# Redesigning a minibinder against a DUF1161 protein

The target is a DUF1161 domain-containing protein from Pseudomonadota.

Target sequence: MTSILMALLIGSAGPAFAQDQLRETALQMQAGQQFAEKLIQNALPIGKTGDFQLALKEGKNWECLVRIKNGAGYGTTVTADAESPERACVKAVLALNKEKAL

Starting binder: SKERFKRFLELLKDVLKELLKFLDENDDADTIKVVKKAAKFLIGQFRRRSKDKKTRKKIDKIAKKFAKQKDSAESVKEIIHALLREVKAA

Here is the predicted structure of the unmutated complex.
């Protein structure tokens, strides 16, 4: 009986809580994408272009993938993880520097 | 909103600390240039999101000092520390 009552209470709050988390995540993704686009434009050398992808992994672990475009394809690619998309992309851009791709 | 700005300030604090850590581990000229570019971008983001005139003026002073300073790990760290002080004050 106690386990059923605890499950019902969690279940009742679950859908509303899940929708709030999805909205928060979508806003964070949108803000992160805008930030990453401008960051990468400012960090790349003149004459080079790059692209990025953001993903939320398990929990609040964000992954930012940054890659340099080589004509129609892609060259150097790095990834980094952080608790926010912005931090993850800053780490990825710094990692590109260590790969001597900047 | 004020809540969104506070979350941005927490984010900015974390990113600025990451830049300091990176400079502690890597102080070659190419690393300094990349960190400087990232810091200049963050200065712009901080200024654009700040609605307080006094904060914006302090950010502008930091940006002017940064533009005139020699590109060294020490000078870039000094600017990042100045930014951290303004983040805490905002």
């Amino acid at each position: 009986m106690t386990s059923i009552l605890m499950a019902l209470l969690i279940g009742s709050a679950g859908p509303a809580f899940a929708q709030d988390q999805l909205r928060e995540t979508a806003l964070q993704m949108q803000a992160g994408q805008q930030f990453a686009e401008k960051l990468i434009q400012n960090a790349l050398p003149i004459g080079k272009t790059g692209d990025f992808q953001l993903a939320l992994k398990e929990g609040k672990n964000w992954e930012c993938l940054v890659r340099i475009k080589n004509g129609a394809g892609y060259g150097t690619t790095v990834t980094a993880d952080a608790e926010s998309p912005e931090r993850a992309c800053v780490k990825a851009v710094l990692a590109l520097n260590k790969e001597k791709a900047l | 909103s004020k809540e969104r700005f506070k979350r941005f300030l927490e984010l900015l604090k974390d990113v600025l600390k990451e830049l300091l850590k990176f400079l502690d581990e890597n102080d070659d000229a190419d690393t300094i240039k990349v960190v400087k570019k990232a810091a200049k971008f963050l200065i712009g983001q901080f200024r654009r999101r700040s609605k307080d005139k006094k904060t914006r003026k302090k950010i502008d002073k930091i940006a002017k000092k940064f533009a005139k300073q020699k590109d060294s790990a020490e000078s870039v760290k000094e600017i990042i520390h100045a930014l951290l002080r303004e983040v805490k004050a905002a």

Every structure and binding effect here is a computed estimate, not a measurement.

## Leu11→Ser/Gln45→Phe/Arg85→Asp

Could you say whether these changes favour binding?

Result: Yes, they are predicted to be favourable. The starting binder cannot be placed reliably on the target. Now Phe45, on the binder's second helix, rests against target Phe35, and Ser11, on its first, grazes target Ser84 and Glu86. Asp85, on the fourth, makes no lasting contact. The aromatic pairing may help, though credit cannot be divided. This variant becomes the baseline.

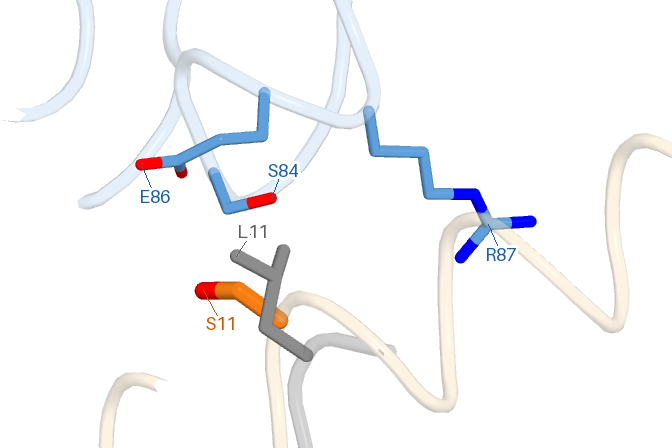
Leu11→Ser near target Ser84, Glu86 and Arg87, with the old side chain gray, the new one orange and target residues blue. Each close-up shows one of several predicted models, with close polar atoms joined by dashes; a bond that most other predictions lack is treated as absent in the text.

## Phe45→Ile

So if we introduce Phe45→Ile, does binding go down?

Result: Yes, predicted binding drops. The pose that held Phe45 against target Phe35 becomes uncertain. Isoleucine is also hydrophobic, so the ring's reach and flat face probably matter. Phe45 stays.

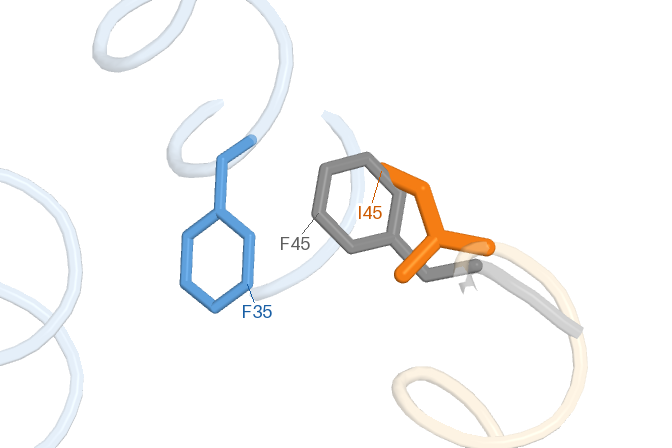
Phe45→Ile beside target Phe35.

## Arg4→Tyr/Asp30→His/Thr31→Met/Phe45→Leu

Does this combination sacrifice binding strength?

Result: Yes, modelled strength falls sharply, and no reliable pose remains. Methionine cannot reproduce Thr31's hydroxyl hydrogen bond to target Asn97, and the ring facing target Phe35 is gone again. Arg4 and Asp30 only brush target Leu27 and Asn97 in the baseline, which stands.

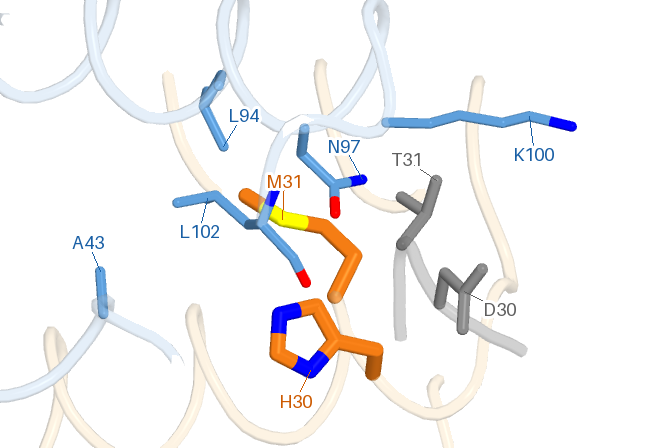
Asp30→His and Thr31→Met near target Leu94, Asn97, Lys100 and Leu102.

## Asp14→Glu/Asp28→Glu/Asp30→Glu/Phe41→Arg

With these changes, is binding tightened or loosened?

Result: Greatly loosened, the prediction suggests, with no convincing placement. The aspartates only skim target Arg87, Lys100 and Asn97, whereas Phe41 nestles among target Phe35, Lys38, Leu39 and Asn42. Putting a positive charge into that largely hydrophobic patch, beside a lysine, is the likeliest problem. The baseline holds.

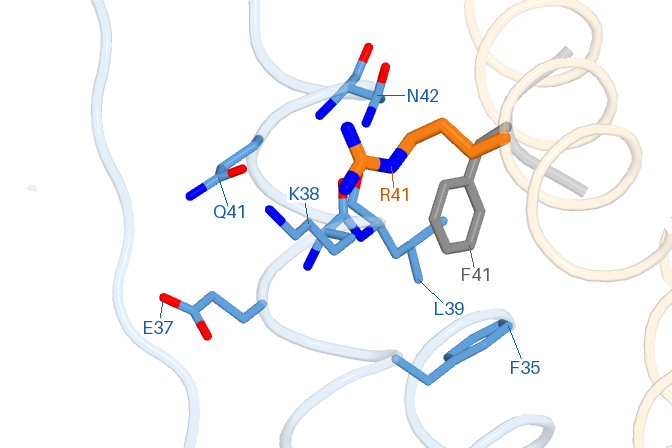
Phe41→Arg, overlaid on the earlier pose, near target Phe35, Lys38, Leu39 and Asn42.

## Arg4→Glu/Glu18→Ala/Phe22→Val

Is binding better after these changes, or not?

Result: No, it is predicted to be far worse, and the pose is lost. In the baseline, Glu18 forms a salt bridge with target Arg87 and leans on Lys91, while Phe22 covers target Leu94 and Lys98. Shortening both probably strips support from the first helix, which also has its charge reversed at position 4. None is kept.

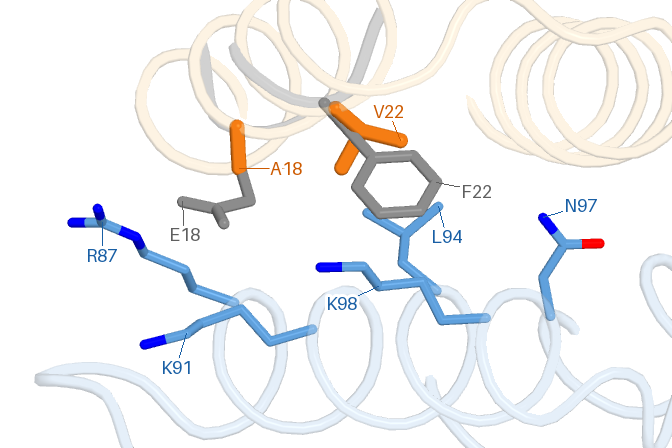
Phe22→Val and Glu18→Ala, overlaid on the earlier pose, facing target Arg87, Lys91, Leu94 and Lys98.

## Phe22→Arg

Would Phe22→Arg be a favourable change?

Result: Yes, the predicted gain is large. Arginine keeps the contacts with target Leu94 and Lys98 and adds a hydrogen bond to Asn97, against which binder Thr31 now also settles. Its long carbon chain seems to replace the ring while its tip reaches a polar partner, despite the nearby positive Lys98. This is the new baseline.

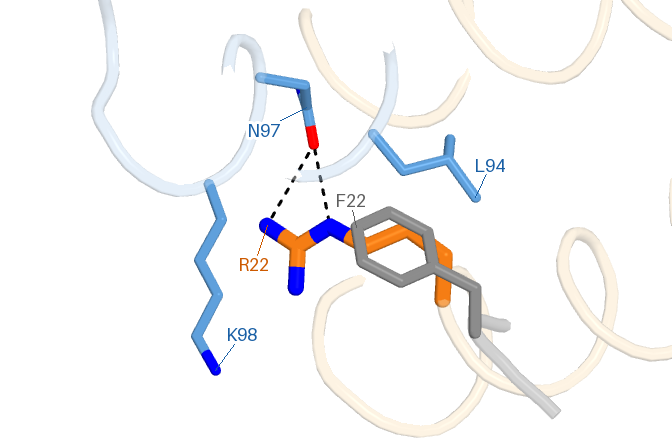
Phe22→Arg beside target Leu94, Asn97 and Lys98.

## Arg4→Tyr/Leu19→Ala/Arg22→His/Lys37→Pro

If we make these changes, does binding drop?

Result: Yes, steeply in the prediction, leaving no trustworthy pose. The baseline has Arg4 paired with target Glu24, Leu19 and Arg22 against Leu94, and Lys37 along the target's Ala43–Pro45 loop. All are replaced, and proline may also distort the second helix. The baseline is unchanged.

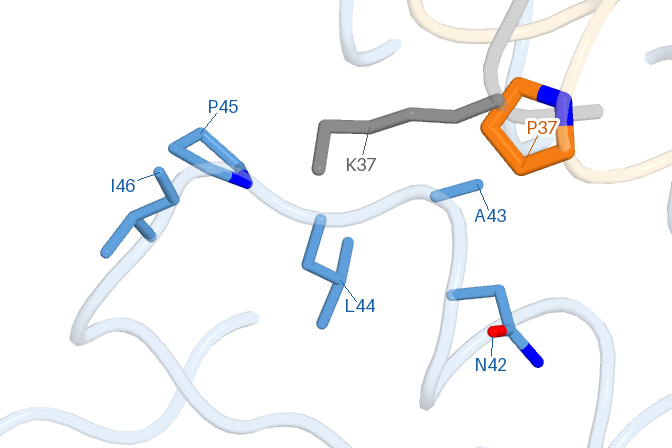
Lys37→Pro beside target Ala43, Leu44 and Pro45.

## Glu3→Arg/Glu18→Asp/Lys37→Asn/Ala38→Ile

Do these changes cost binding strength?

Result: No, predicted strength improves. Ala38 hardly reaches target Ala43, but Ile38 fits against target Leu39, Val90 and Leu94, plausibly filling a hydrophobic gap. Arg3 bridges to target Glu24, where Glu3 had no stable partner. Asn37 gives up target Leu44 and Pro45 but hydrogen-bonds to the backbone of Ala43.

Asp18 loses glutamate's packing yet keeps the salt bridge to target Arg87, which binder Asp14 now joins. Some packing against target Glu86 and Asn42 disappears. No change is isolated, and the whole set enters the baseline.

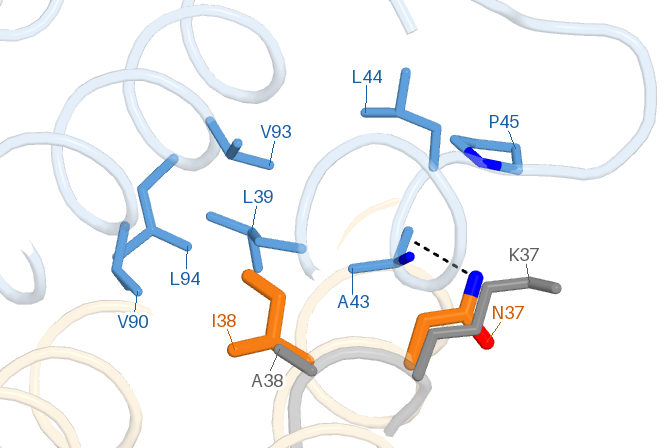
Lys37→Asn and Ala38→Ile near target Leu39, Ala43, Val90 and Leu94.

## Arg7→Met/Asp30→Asn/Phe41→Leu

Does this set tighten or loosen binding?

Result: Seemingly neither, as modelled. Met7 trades a salt bridge with target Glu24 for a glancing contact with Gln28, and binder Ser11 loses its hydrogen bond to target Glu86. Asn30 gains one to the backbone of target Leu102, while Leu41 preserves the contacts with target Phe35, Lys38 and Leu39. Gains and losses may cancel, and the baseline stays.

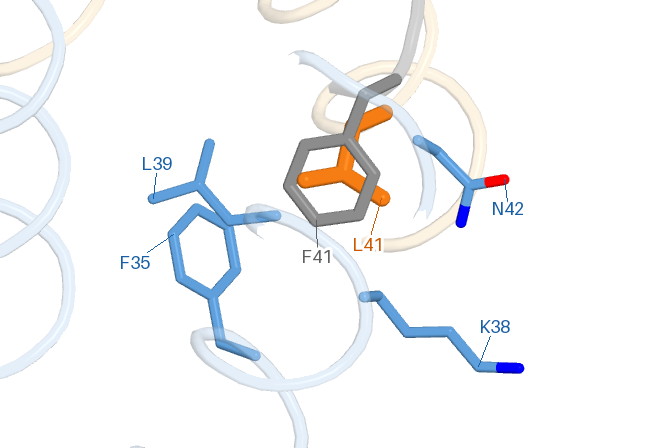
Phe41→Leu among target Phe35, Lys38, Leu39 and Asn42.

## Arg3→Tyr/Asp18→Asn/Asp30→Thr/Leu42→Phe

Is binding any better with this set?

Result: No, it is computed to be much worse, with no dependable pose. Neutral residues at 3 and 18 cannot form the salt bridges to target Glu24 and Arg87, and phenylalanine may crowd the spot where Leu42 meets target Phe35. The set is dropped.

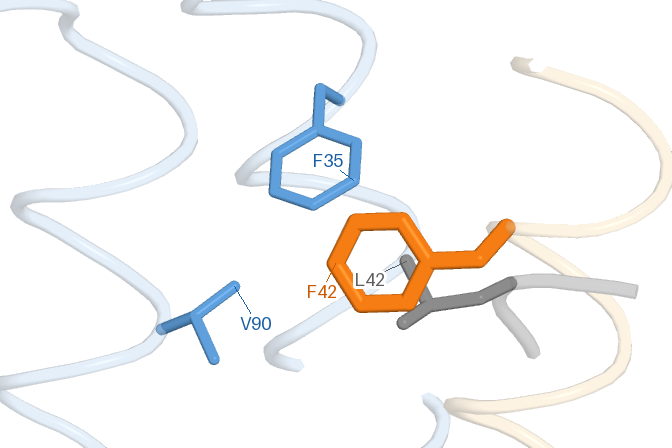
Leu42→Phe near target Phe35 and Val90.

## Asp30→Arg

Could you say whether Asp30→Arg favours binding?

Result: It is predicted to be neutral. Asp30 just grazes target Asn97, whereas arginine lies along target Lys100 and hydrogen-bonds to the backbone of Lys100 and Leu102. These contacts near the target's chain end may be too exposed to add much. Asp30 remains.

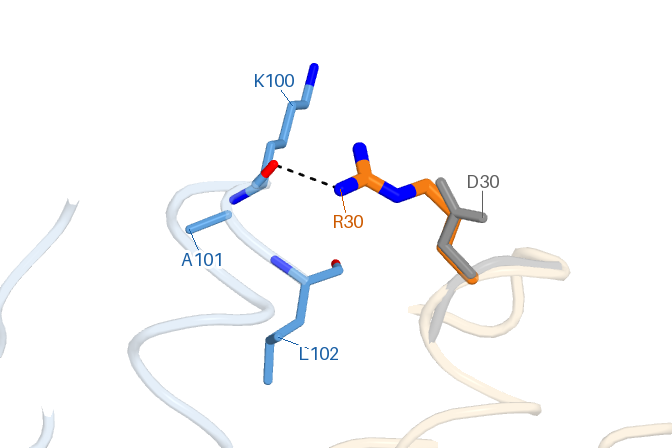
Asp30→Arg beside target Lys100, Ala101 and Leu102.

## Asn37→Lys/Ile38→Ser/Phe41→Tyr

So if we introduce these changes, does binding go down?

Result: Yes, predicted binding falls. Small, polar Ser38 only skims target Leu39 and Val93, probably leaving Ile38's hydrophobic site underfilled. Lys37 loses the backbone bond to target Ala43, and binder Ser11 its bond to target Glu86. Tyr41 keeps phenylalanine's partners, making it a weaker suspect. The baseline stands.

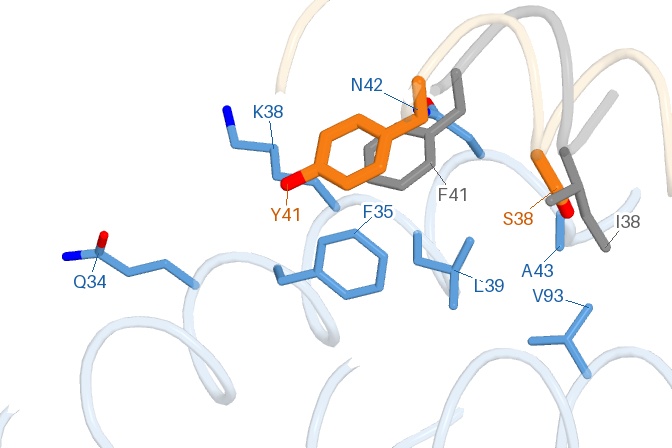
Phe41→Tyr and Ile38→Ser near target Phe35, Lys38, Leu39 and Val93.

## Ser11→Gln/Asp30→Tyr/Ile38→Phe/Leu42→Trp

Is binding strength sacrificed here?

Result: Yes, heavily, according to the prediction, and the binder's position becomes uncertain. Every replacement is bulkier. Rings at 38 and 42 may overfill the space by target Leu39, Val90 and Phe35, and glutamine may not fit where Ser11 hydrogen-bonds to target Ser84 and Glu86. Nothing carries forward.

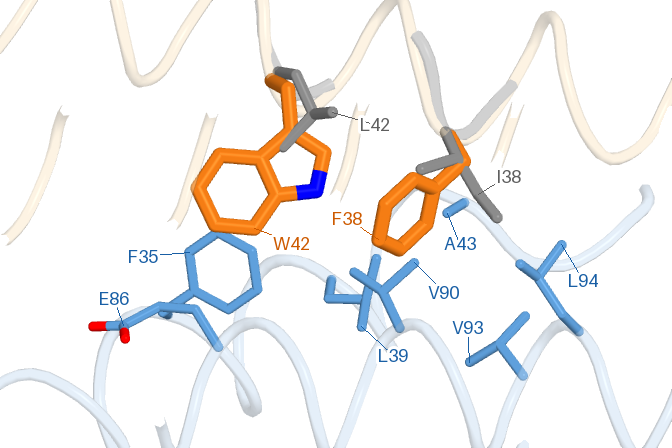
Ile38→Phe and Leu42→Trp, overlaid on the earlier pose, near target Phe35, Leu39, Val90 and Leu94.

## Asp30→Leu

With Asp30→Leu, is binding tightened or loosened?

Result: Neither, by the look of the prediction. Leucine swaps the faint contact with target Asn97 for packing against Pro45, and binder Phe41 regains target Asn42. With acidic, basic and hydrophobic residues faring alike, position 30 appears peripheral. The baseline keeps Asp30.

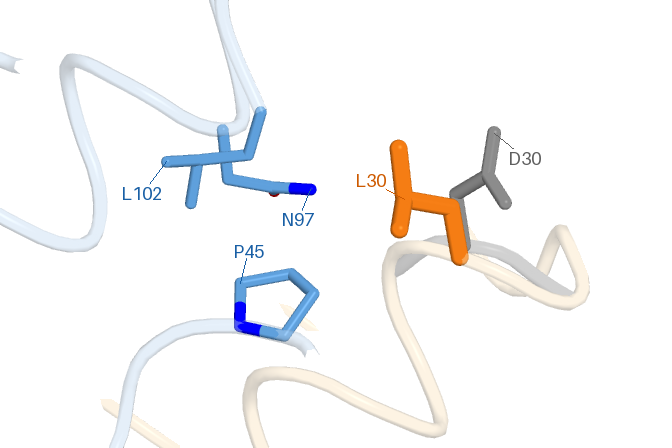
Asp30→Leu near target Pro45, Asn97 and Leu102.

## Glu25→Pro/Asn37→Asp/Phe41→Tyr

Is binding better after this combination, or not?

Result: No, modelled binding is far worse, and the pose is unresolved. Proline removes Glu25's salt bridge to target Lys98 and may disturb the end of the first helix. Aspartate lacks the amide that Asn37 probably uses to bond to target Ala43's backbone. Tyr41 kept its contacts earlier, so seems less suspect. The baseline stays.

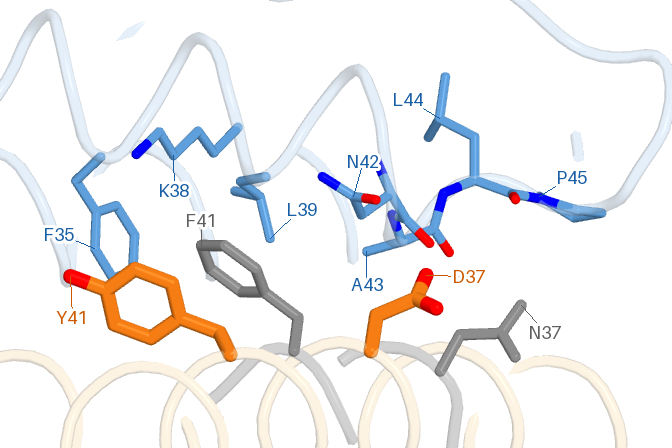
Phe41→Tyr and Asn37→Asp, overlaid on the earlier pose, near target Phe35, Lys38, Leu39 and Ala43.

## Asp18→Trp/Thr31→Asn/Phe45→Gln

Would these changes be favourable for binding?

Result: No, they are predicted to be strongly unfavourable. Trp18 spreads across target Arg87, Val90, Lys91 and Leu94 but forfeits the salt bridge. Asn31 loses threonine's hydrogen bond to target Asn97, and Gln45 leaves target Phe35, merely brushing Lys38.

The first helix gains contacts around target Ser84 and Glu86, but Ser11 lets go of Ser84, Leu19 of Leu94, and Arg22 of its bond to Asn97. Broader packing apparently cannot offset these losses, and the variant is discarded.

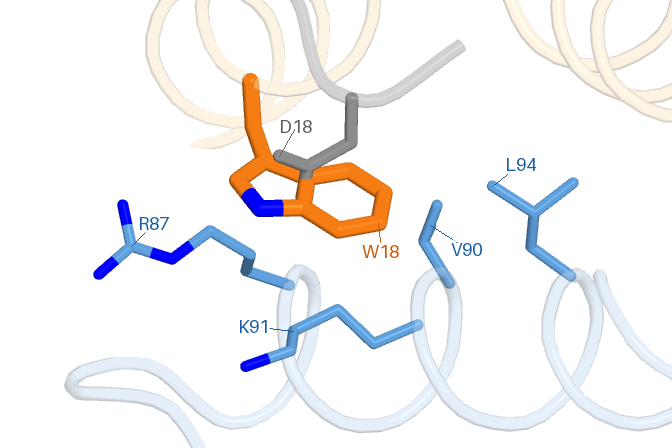
Asp18→Trp against target Arg87, Val90, Lys91 and Leu94.

## The best design and what the target wants

The best design combines Glu3→Arg/Leu11→Ser/Glu18→Asp/Phe22→Arg/Lys37→Asn/Ala38→Ile/Gln45→Phe/Arg85→Asp. It has a confidently modelled interface and is predicted to bind far better than the start.

Final binder: SKRRFKRFLESLKDVLKDLLKRLDENDDADTIKVVKNIAKFLIGFFRRRSKDKKTRKKIDKIAKKFAKQKDSAESVKEIIHALLDEVKAA

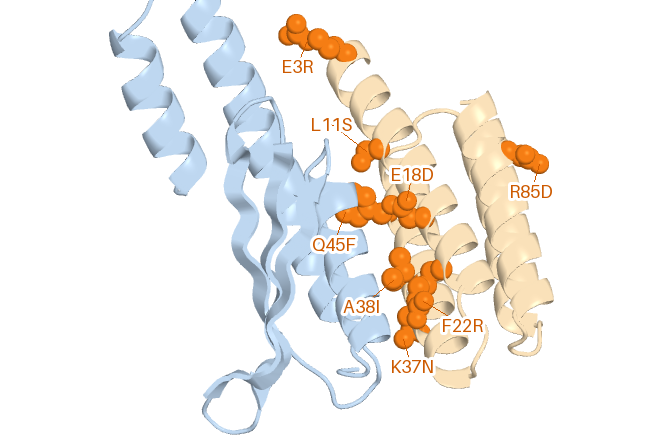
The final complex, with the target pale blue, the binder pale orange and side chains that differ from the start as orange spheres.

The predictions favour a hydrophobic centre built from the binder's first two helices. Val15, Leu19 and Ile38 cover the target's Leu39, Val90 and Leu94 patch, while Phe41, Leu42 and Phe45 gather around target Phe35. Position 45 prefers phenylalanine to isoleucine, 38 seems to suit a medium-sized hydrophobic side chain, and 41 appears to accept leucine.

Around that centre, they favour matched polar partners: binder arginines at 3 and 7 for target Glu24, acids at 14 and 18 for Arg87, and Glu25 for Lys98. Binder Ser11 hydrogen-bonds to target Ser84 and Glu86, Asn37 to Ala43's backbone, and Thr31 and Arg22 to Asn97. The long, polar-tipped Arg22 is the clearest individual gain.

Position 30 offers little, even with added contacts. The predictions argue against helical prolines, charge at 41, bulky rings at 38 and 42, and losing the acid at 18, though each of these was tried only alongside other changes.